# A nanobody against a bacterial BamD-like lipoprotein

The target was a bacterial outer membrane lipoprotein with a BamD-like domain, and the binder was a nanobody.

Target sequence: MRRTIDSTGGLAAAMLLFVTLSAAGCTGDKPKELLETAEFEERQMNLPHAKQLYEELVRQYPTSPEANTARARLAKLNRD

Starting nanobody: EVQLVESGGGLVQAGGSLRLSCVASGITGTIKLRAWYRQPPGNERDWVATILDSIIVYADSVKGRFTVSRDNAKNTLYLQMNSLEPEDTATYYCWDEENNIWGQGTLVTVSS

Folding the sequences together gives this model.
Amino acid sequence: MRRTIDSTGGLAAAMLLFVTLSAAGCTGDKPKELLETAEFEERQMNLPHAKQLYEELVRQYPTSPEANTARARLAKLNRD
Amino acid sequence: EVQLVESGGGLVQAGGSLRLSCVASGITGTIKLRAWYRQPPGNERDWVATILDSIIVYADSVKGRFTVSRDNAKNTLYLQMNSLEPEDTATYYCWDEENNIWGQGTLVTVSS
């Protein structure tokens, strides 16, 4: 079976390490972290990425208080 | 002391309408972000609508039936609920982001 052209060496090992490290540390504040990151990206005018992060926040944490900000920001960005 | 007080709940027949009010007291400064939530009996709290400045966003299940409005002079947020269905039965809460406070809730019961 052919594999993709992507190497499993450096990138795969780094992604595995990130997955194992992050699984332990972020359970309490994920909606807040997503919101802060999305707001940072929006301030940097990285609007496609900011919208993606707001959409992820709403999708994964739809009842969280932070999702309210994300919904409002998305509505504003989609009008522009 | 900042408080939110919901009112306007009650018993209504399916297809009917109610208007809920959320009065804020003790707030100093501009109120930017508010939301309506609801908690059906025996279930988790669910998001209903968000208002930020002039932007209003609705949950899909209530879009077209519910309308949020605001009276800034009275520091009051409204939820106009039309075409009510039994599935809308819940305790309705308003929430203020800046102070991270909830009201006590107002019960809406929609009978078939």
């Amino acid at each position: 079976m052919r594999r993709t052209i992507d190497s499993t060496g450096g990138l795969a090992a780094a992604m595995l390490l990130f997955v194992t490290l992050s699984a332990a540390g972020c359970t309490g504040d994920k909606p807040k972290e997503l919101l802060e990151t999305a707001e940072f990206e929006e301030r940097q005018m990285n609007l496609p990425h900011a919208k993606q992060l707001y959409e992820e926040l709403v999708r994964q944490y739809p009842t969280s208080p932070e999702a309210n900000t994300a919904r409002a920001r998305l509505a504003k960005l989609n009008r522009d | 002391e900042v408080q939110l007080v919901e009112s306007g709940g009650g018993l209504v027949q399916a297809g009917g309408s109610l208007r809920l009010s959320c009065v804020a007291s003790g707030i100093t400064g501009t109120i930017k972000l508010r939301a309506w939530y609801r908690q059906p009996p025996g279930n988790e709290r669910d998001w209903v609508a968000t208002i930020l400045d002039s932007i209003i966003v609705y949950a899909d299940s209530v879009k077209g039936r519910f309308t949020v409005s605001r009276d800034n002079a009275k520091n009051t947020l409204y939820l106009q609920m039309n075409s009510l269905e039994p599935e809308d039965t819940a305790t309705y809460y308003c929430w203020d982001e800046e102070n991270n406070i909830w009201g006590q809730g107002t019960l809406v019961t929609v009978s078939s």

Residues are numbered sequentially along each chain, not by an antibody scheme. All structures and binding effects described here came from computer predictions of the complex, not from measurement.

The site comprised the target's P62–S64 loop and the helical stretch from P65 to R79. The target's N68 accepted or donated hydrogen bonds with the nanobody's Y37, W47 and T50, while L33 and W95 packed against it. The nanobody's CDR2 lay farther along the helix, and its E97 hydrogen-bonded to the target's T69. Each variant was built from the best design so far, called the parent, and compared with it.

## CDR1 and CDR2 along the helix

The first change was A to D at position 35, in CDR1, where the alanine only grazed the target's N68. This variant's predicted binding was weaker than the parent's, and the change was dropped. No reliable binding arrangement emerged. A charged group probably fitted poorly so near the hydrogen bonds around N68.

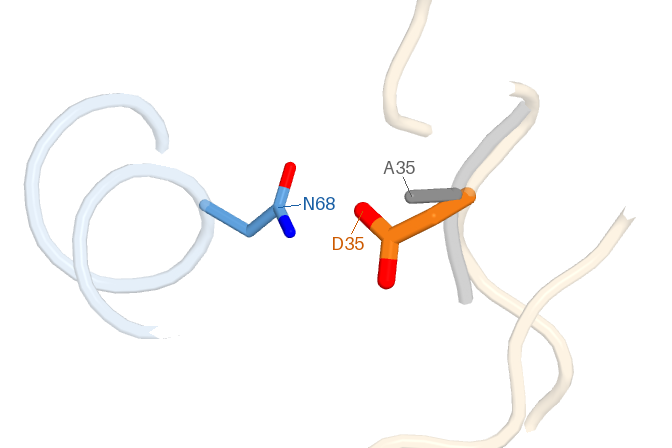
A to D at position 35 near the target's N68, laid onto the parent's pose, with the old side chain gray, the new one orange and target residues blue. Only one of the repeated predictions is pictured each time, with dashes for its possible hydrogen bonds; some don't hold up in repeat predictions, and the text doesn't count them.

In CDR2, V to S at position 57 replaced a valine that packed against the target's R71. Put simply, the change made the modelled binder hold less tightly, and valine stayed. The variant's placement was uncertain. Arginine has a long hydrocarbon stem, which a small polar serine would probably cover less well.

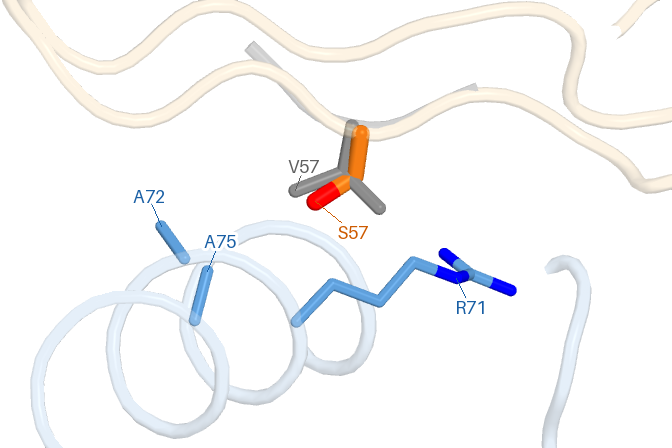
V to S at position 57, laid onto the parent's pose, with the target's R71, A72 and A75.

The next variant combined R to M at position 34, in CDR1, with S to D at position 54, in CDR2. Neither original residue had a steady contact with the target. Set against the parent, the variant was predicted to bind far more tightly, and it became the new parent. M34 still made no lasting contact, but D54 formed a salt bridge with the target's R79. That charge pair was the likeliest source of the gain, although neither change was tested alone.

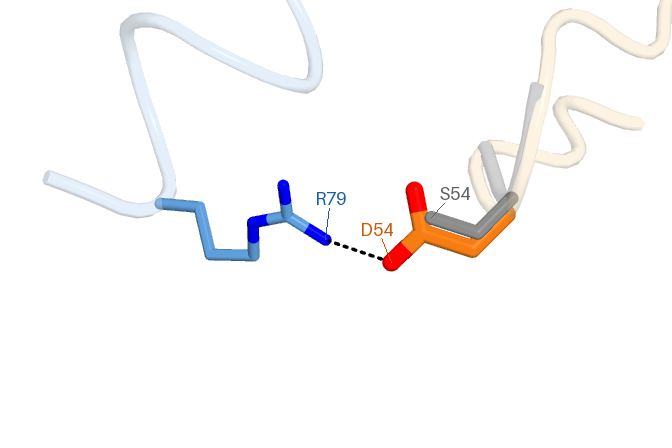
S to D at position 54, with the target's R79.

## CDR3 and the middle of CDR2

In CDR3, E to R at position 97 came with N to D at position 100. Neither residue touched the target steadily in this parent, where E97's earlier bond to T69 no longer persisted. The computed verdict was greatly reduced binding, and both changes were discarded. The complex could not be modelled with confidence. Reversing a charge near a helix rich in arginine may have been costly, but the contacts did not establish a cause.

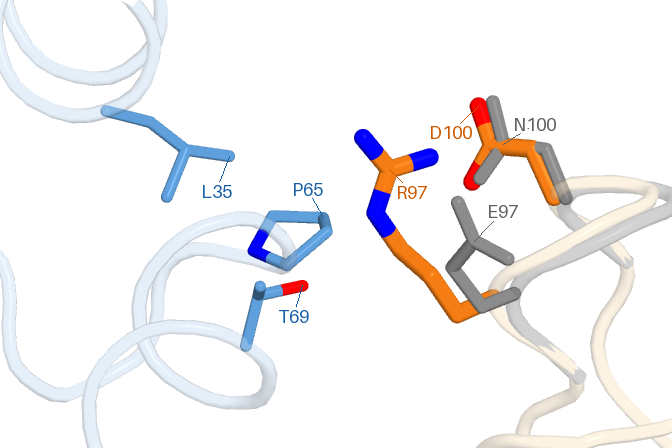
E to R at position 97 and N to D at position 100, laid onto the parent's pose, with the target's L35, P65 and T69.

L to V at position 52 shortened a CDR2 side chain that rested on the target's A72. Binding of this variant was predicted to be much weaker than the parent's, so leucine remained. No dependable pose was found. Valine branches right beside the backbone and probably lacked the reach to cover so small a residue as alanine.

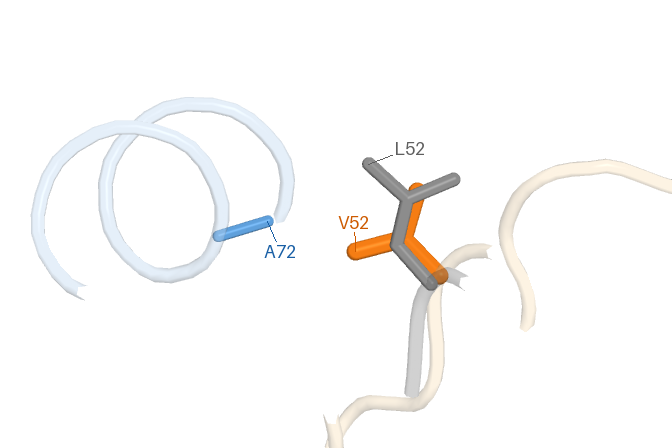
L to V at position 52, with the target's A72.

T to N at position 50 was paired with I to E at position 55. The threonine both packed against and hydrogen-bonded to the target's N68, and the isoleucine lay against K76. Together, the changes made the nanobody stick far less tightly in the prediction, and neither was kept. Its position on the target became doubtful. Asparagine may have upset the bonding geometry at N68, or glutamate may have given up useful nonpolar packing.

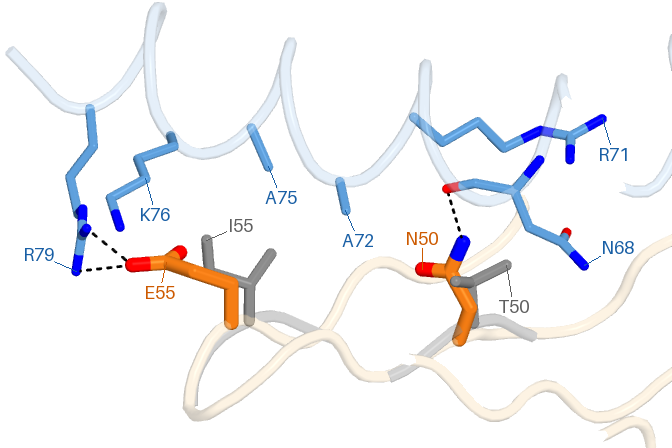
T to N at position 50 and I to E at position 55, with the target's N68, R71, A72, A75, K76 and R79.

Another variant joined T to K at position 50 with D to R at position 54, replacing partners of the target's N68 and R79, respectively. Of variant and parent, the variant was expected to bind far more weakly, and it was set aside. It had no convincing docked arrangement. Lysine could have crowded N68, and arginine would have faced a like charge at R79, so either might have been responsible.

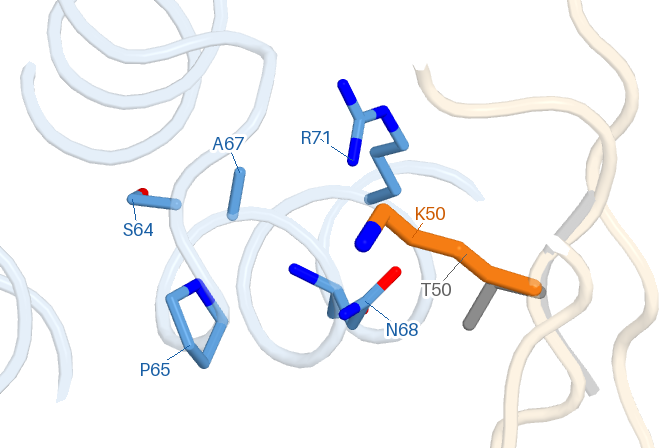
T to K at position 50, laid onto the parent's pose, with the target's S64, P65, A67, N68 and R71.

## CDR3 and the start of the helix

W to Y at position 95 altered the CDR3 ring that lay against the target's P65 and N68. The predicted result was a steep drop in binding, and tryptophan was retained. The model offered no trustworthy placement. Proline packs well on aromatic faces, but the smaller ring of tyrosine probably could not span both residues as tryptophan had.

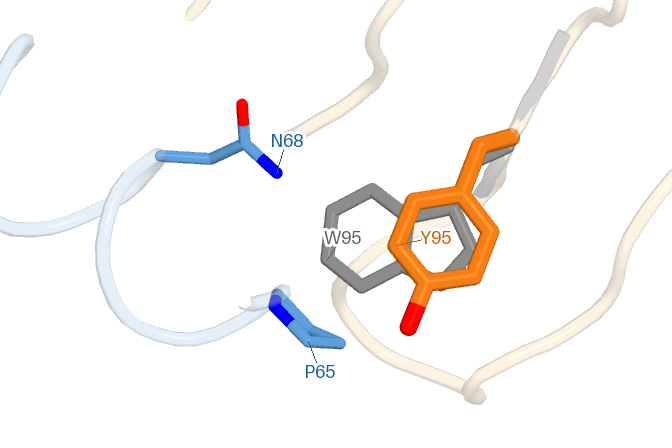
W to Y at position 95, laid onto the parent's pose, with the target's P65 and N68.

V to Y at position 57 was then combined with W to S at position 95, changing the residues that packed on the target's R71 and on P65 and N68. This variant's computed binding fell far below the parent's, and it went no further. Its pose was unresolved. Since even tyrosine had been a poor substitute at 95, losing the ring could plausibly account for the result, leaving the effect of Y57 unknown.

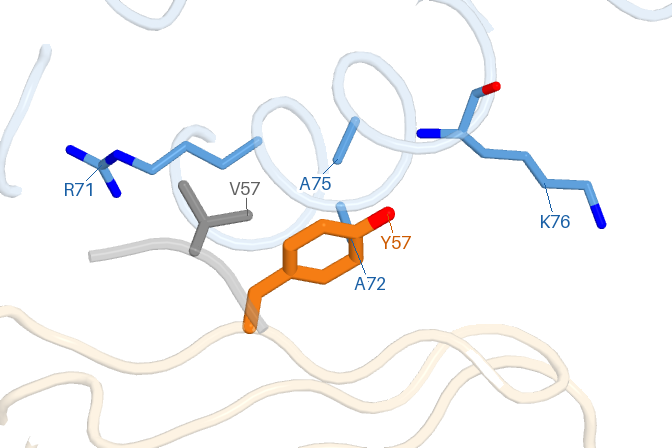
V to Y at position 57, with the target's R71, A72, A75 and K76.

E to D at position 98 shortened a CDR3 residue that had no persistent contact with the target. This small change made the binder hold much less tightly in the model, and it was rejected. D98 made no steady contact either, but the nanobody's Y37 lost its hydrogen bond to the backbone of the target's T63. An indirect shift was possible, though the contacts hardly explained so large an effect.

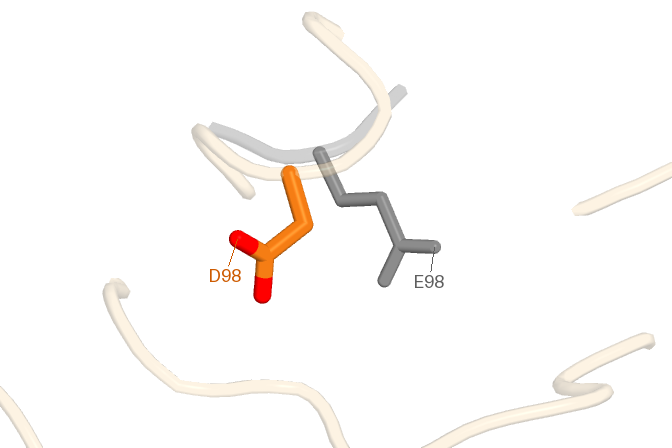
E to D at position 98, with no target residue close enough to be drawn.

## The CDR2 contact face and neighbouring CDR1

T to P at position 30, in CDR1, accompanied L to E at position 52. The threonine had no regular partner on the target, while the leucine packed on A72. Compared with the parent, the variant was predicted to bind more tightly, and both changes were carried forward. E52 kept the packing on A72 and added a salt bridge to the target's K76. Glutamate apparently supplied the reach that valine had lacked, with a useful charge at its tip. P30 made no steady contact, but its contribution could not be separated.

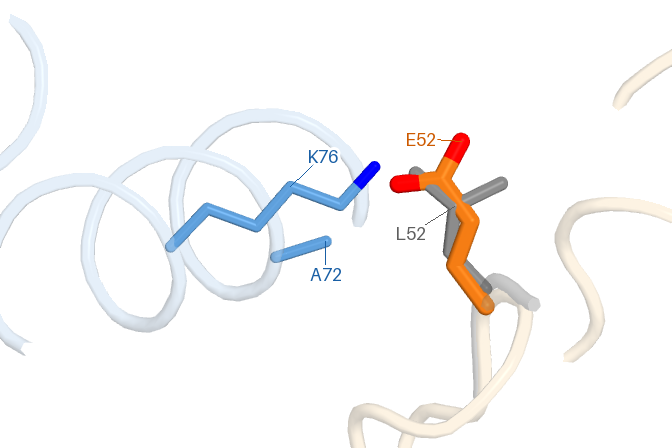
L to E at position 52, with the target's A72 and K76.

I to D at position 55 replaced a side chain that, in this parent, lay across the target's A75, K76 and R79. The modelled verdict was reduced binding, so isoleucine stayed. D55 still touched A75 and formed a salt bridge with R79, but the packing on K76 and R79 disappeared, as did the bridge from the nanobody's D54. The new acid seemed merely to take over its neighbour's partner, at the cost of nonpolar contact.

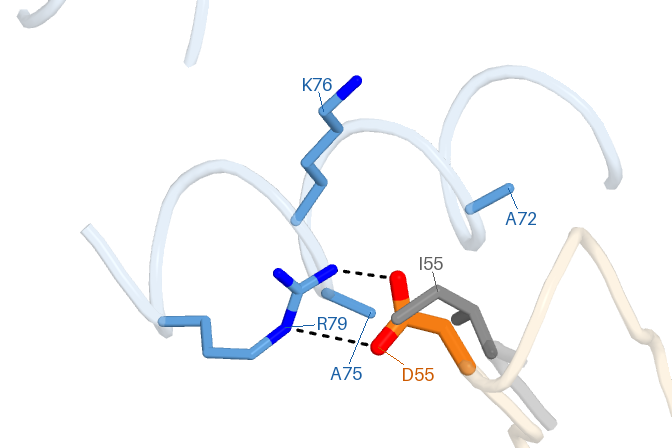
I to D at position 55, with the target's A72, A75, K76 and R79.

T to Y at position 50 came with D to R at position 53. The threonine was bonded to the target's N68, and the aspartate only brushed K76. Predicted binding for this variant was far weaker than for the parent, and both changes were abandoned. No credible complex was obtained. A bulky ring beside N68 and a positive charge near K76 were both plausible causes. Each replacement of T50 had come with a second change, so its own cost remained uncertain.

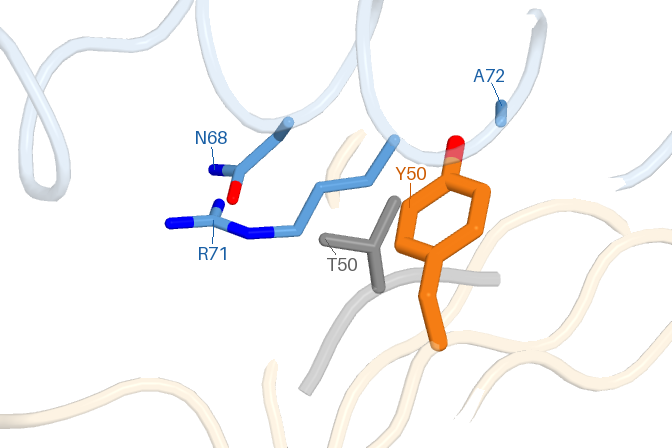
T to Y at position 50, with the target's N68, R71 and A72.

In CDR1, L to F at position 33 enlarged a side chain that packed against the target's N68 and T69. In short, the nanobody was expected to stick far less tightly, and leucine was kept. F33 touched the same residues, so the contacts alone did not explain the loss. A rigid, flat ring may have fitted the surface less closely.

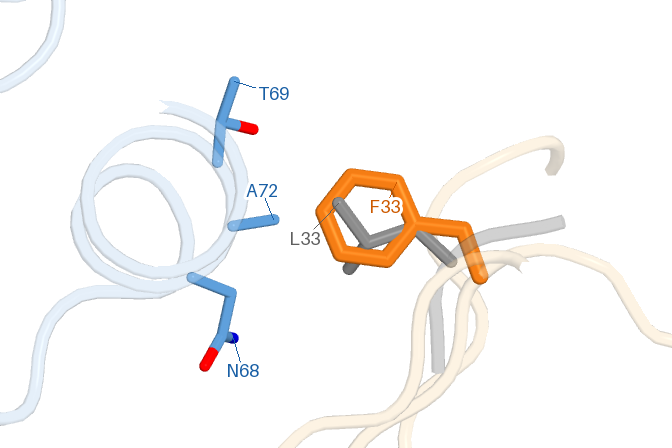
L to F at position 33, with the target's N68, T69 and A72.

L to V at position 33 was combined with D to R at position 54, altering the residue that packed on the target's N68 and T69 and the one that bridged to R79. Against the parent, this variant bound much more weakly in the prediction and was not pursued. Where it sat could not be established. Valine may have been too short, and arginine was probably repelled by R79, but the two effects could not be told apart.

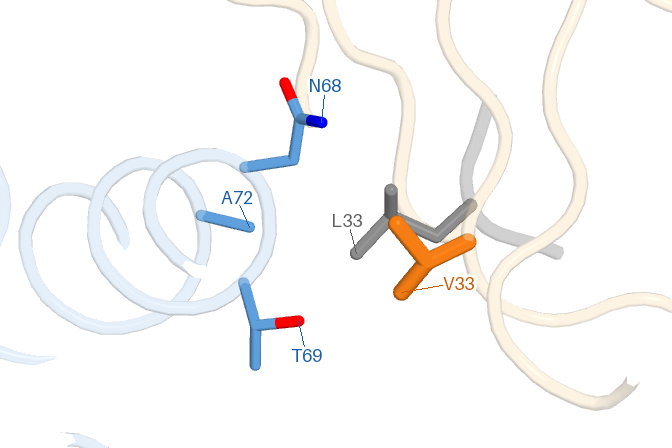
L to V at position 33, with the target's N68, T69 and A72.

## The margins of the interface

E to T at position 98 removed the charge from a CDR3 residue that still had no steady target contact. The computed verdict was essentially unchanged binding, and the parent was retained. T98 found no partner, though the nanobody's E97 regained its hydrogen bond to the target's T69. Negative charge at 98 therefore seemed dispensable, and the earlier loss with aspartate may have reflected that residue's particular effect on the loop.

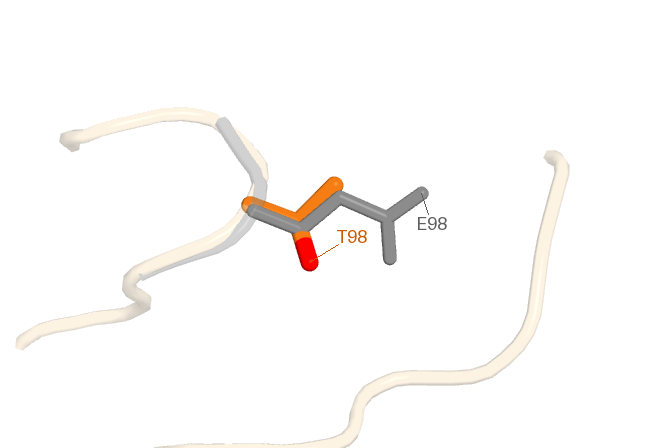
E to T at position 98, with no target residue near enough to be shown.

I to L at position 31 moved a branch point in a CDR1 side chain that had no lasting contact with the target. This variant's predicted binding was stronger than the parent's, and it became the new parent. L31 also stayed clear of the target, but the nanobody's E52 switched its salt bridge from the target's K76 to R73. A subtle repositioning of the loops may have helped, although the contacts did not reveal how.

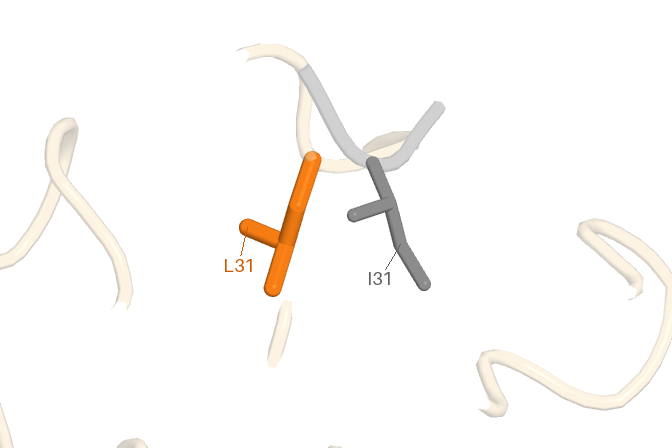
I to L at position 31, with no target residue within drawing range.

I to T at position 56 placed a polar group in CDR2, where the isoleucine made no consistent target contact. The change left the modelled binder holding about as tightly as before, and it was not adopted. T56 likewise made no steady contact. Unlike its neighbours I55 and V57, this side chain apparently contributed little to recognition.

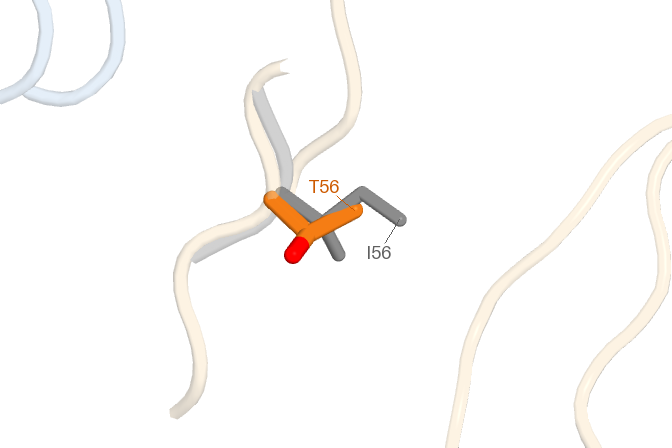
I to T at position 56, with no target residue close enough to appear.

## The complex as a whole

The best design carried T to P at position 30, I to L at position 31, R to M at position 34, L to E at position 52 and S to D at position 54. It was predicted to bind far better than the starting nanobody, and its interface was modelled with confidence.

Final nanobody: EVQLVESGGGLVQAGGSLRLSCVASGITGPLKLMAWYRQPPGNERDWVATIEDDIIVYADSVKGRFTVSRDNAKNTLYLQMNSLEPEDTATYYCWDEENNIWGQGTLVTVSS

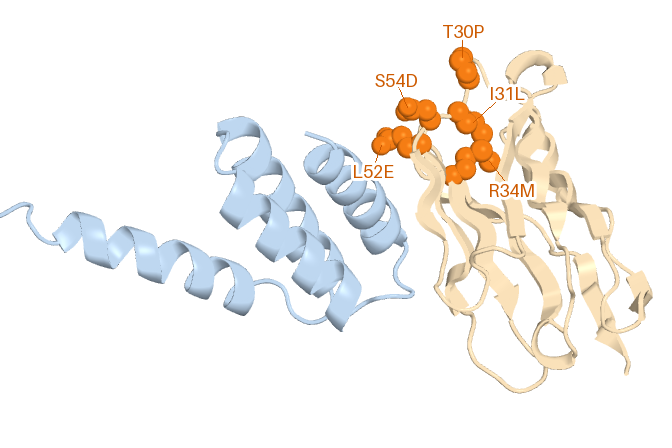
The whole final complex, with the target pale blue, the nanobody pale orange and the side chains that differ from the start as orange spheres.

The predictions favored a closely fitted core around the target's N68. The nanobody's Y37, W47 and T50 supplied hydrogen bonds there, and Y37 also bonded to the backbone of T63 and S64, although the framework residues Y37 and W47 were never varied. The preferred side chains nearby were leucine at 33, a small alanine at 35 and a broad tryptophan at 95 to cover the target's P65.

Farther along the helix, the predictions favored a mixture of packing and charge. Nonpolar V57 and I55 covered the target's R71, K76 and R79. A long acid at 52 lay on A72 while reaching R73 or K76, and an acid at 54 paired with R79. Away from the contact surface, leucine was preferred at 31, while P30 and M34 were never assessed alone.

The changes to avoid, by these predictions, were a smaller ring at 95, a larger side chain at 33, valine at 52, serine at 57 and aspartate at 35, 55 or 98. Replacing T50 or placing arginine at 53, 54 or 97 also looked unfavorable, though only in paired changes. Acids appeared to suit this basic helix when they added a salt bridge and left the existing packing intact.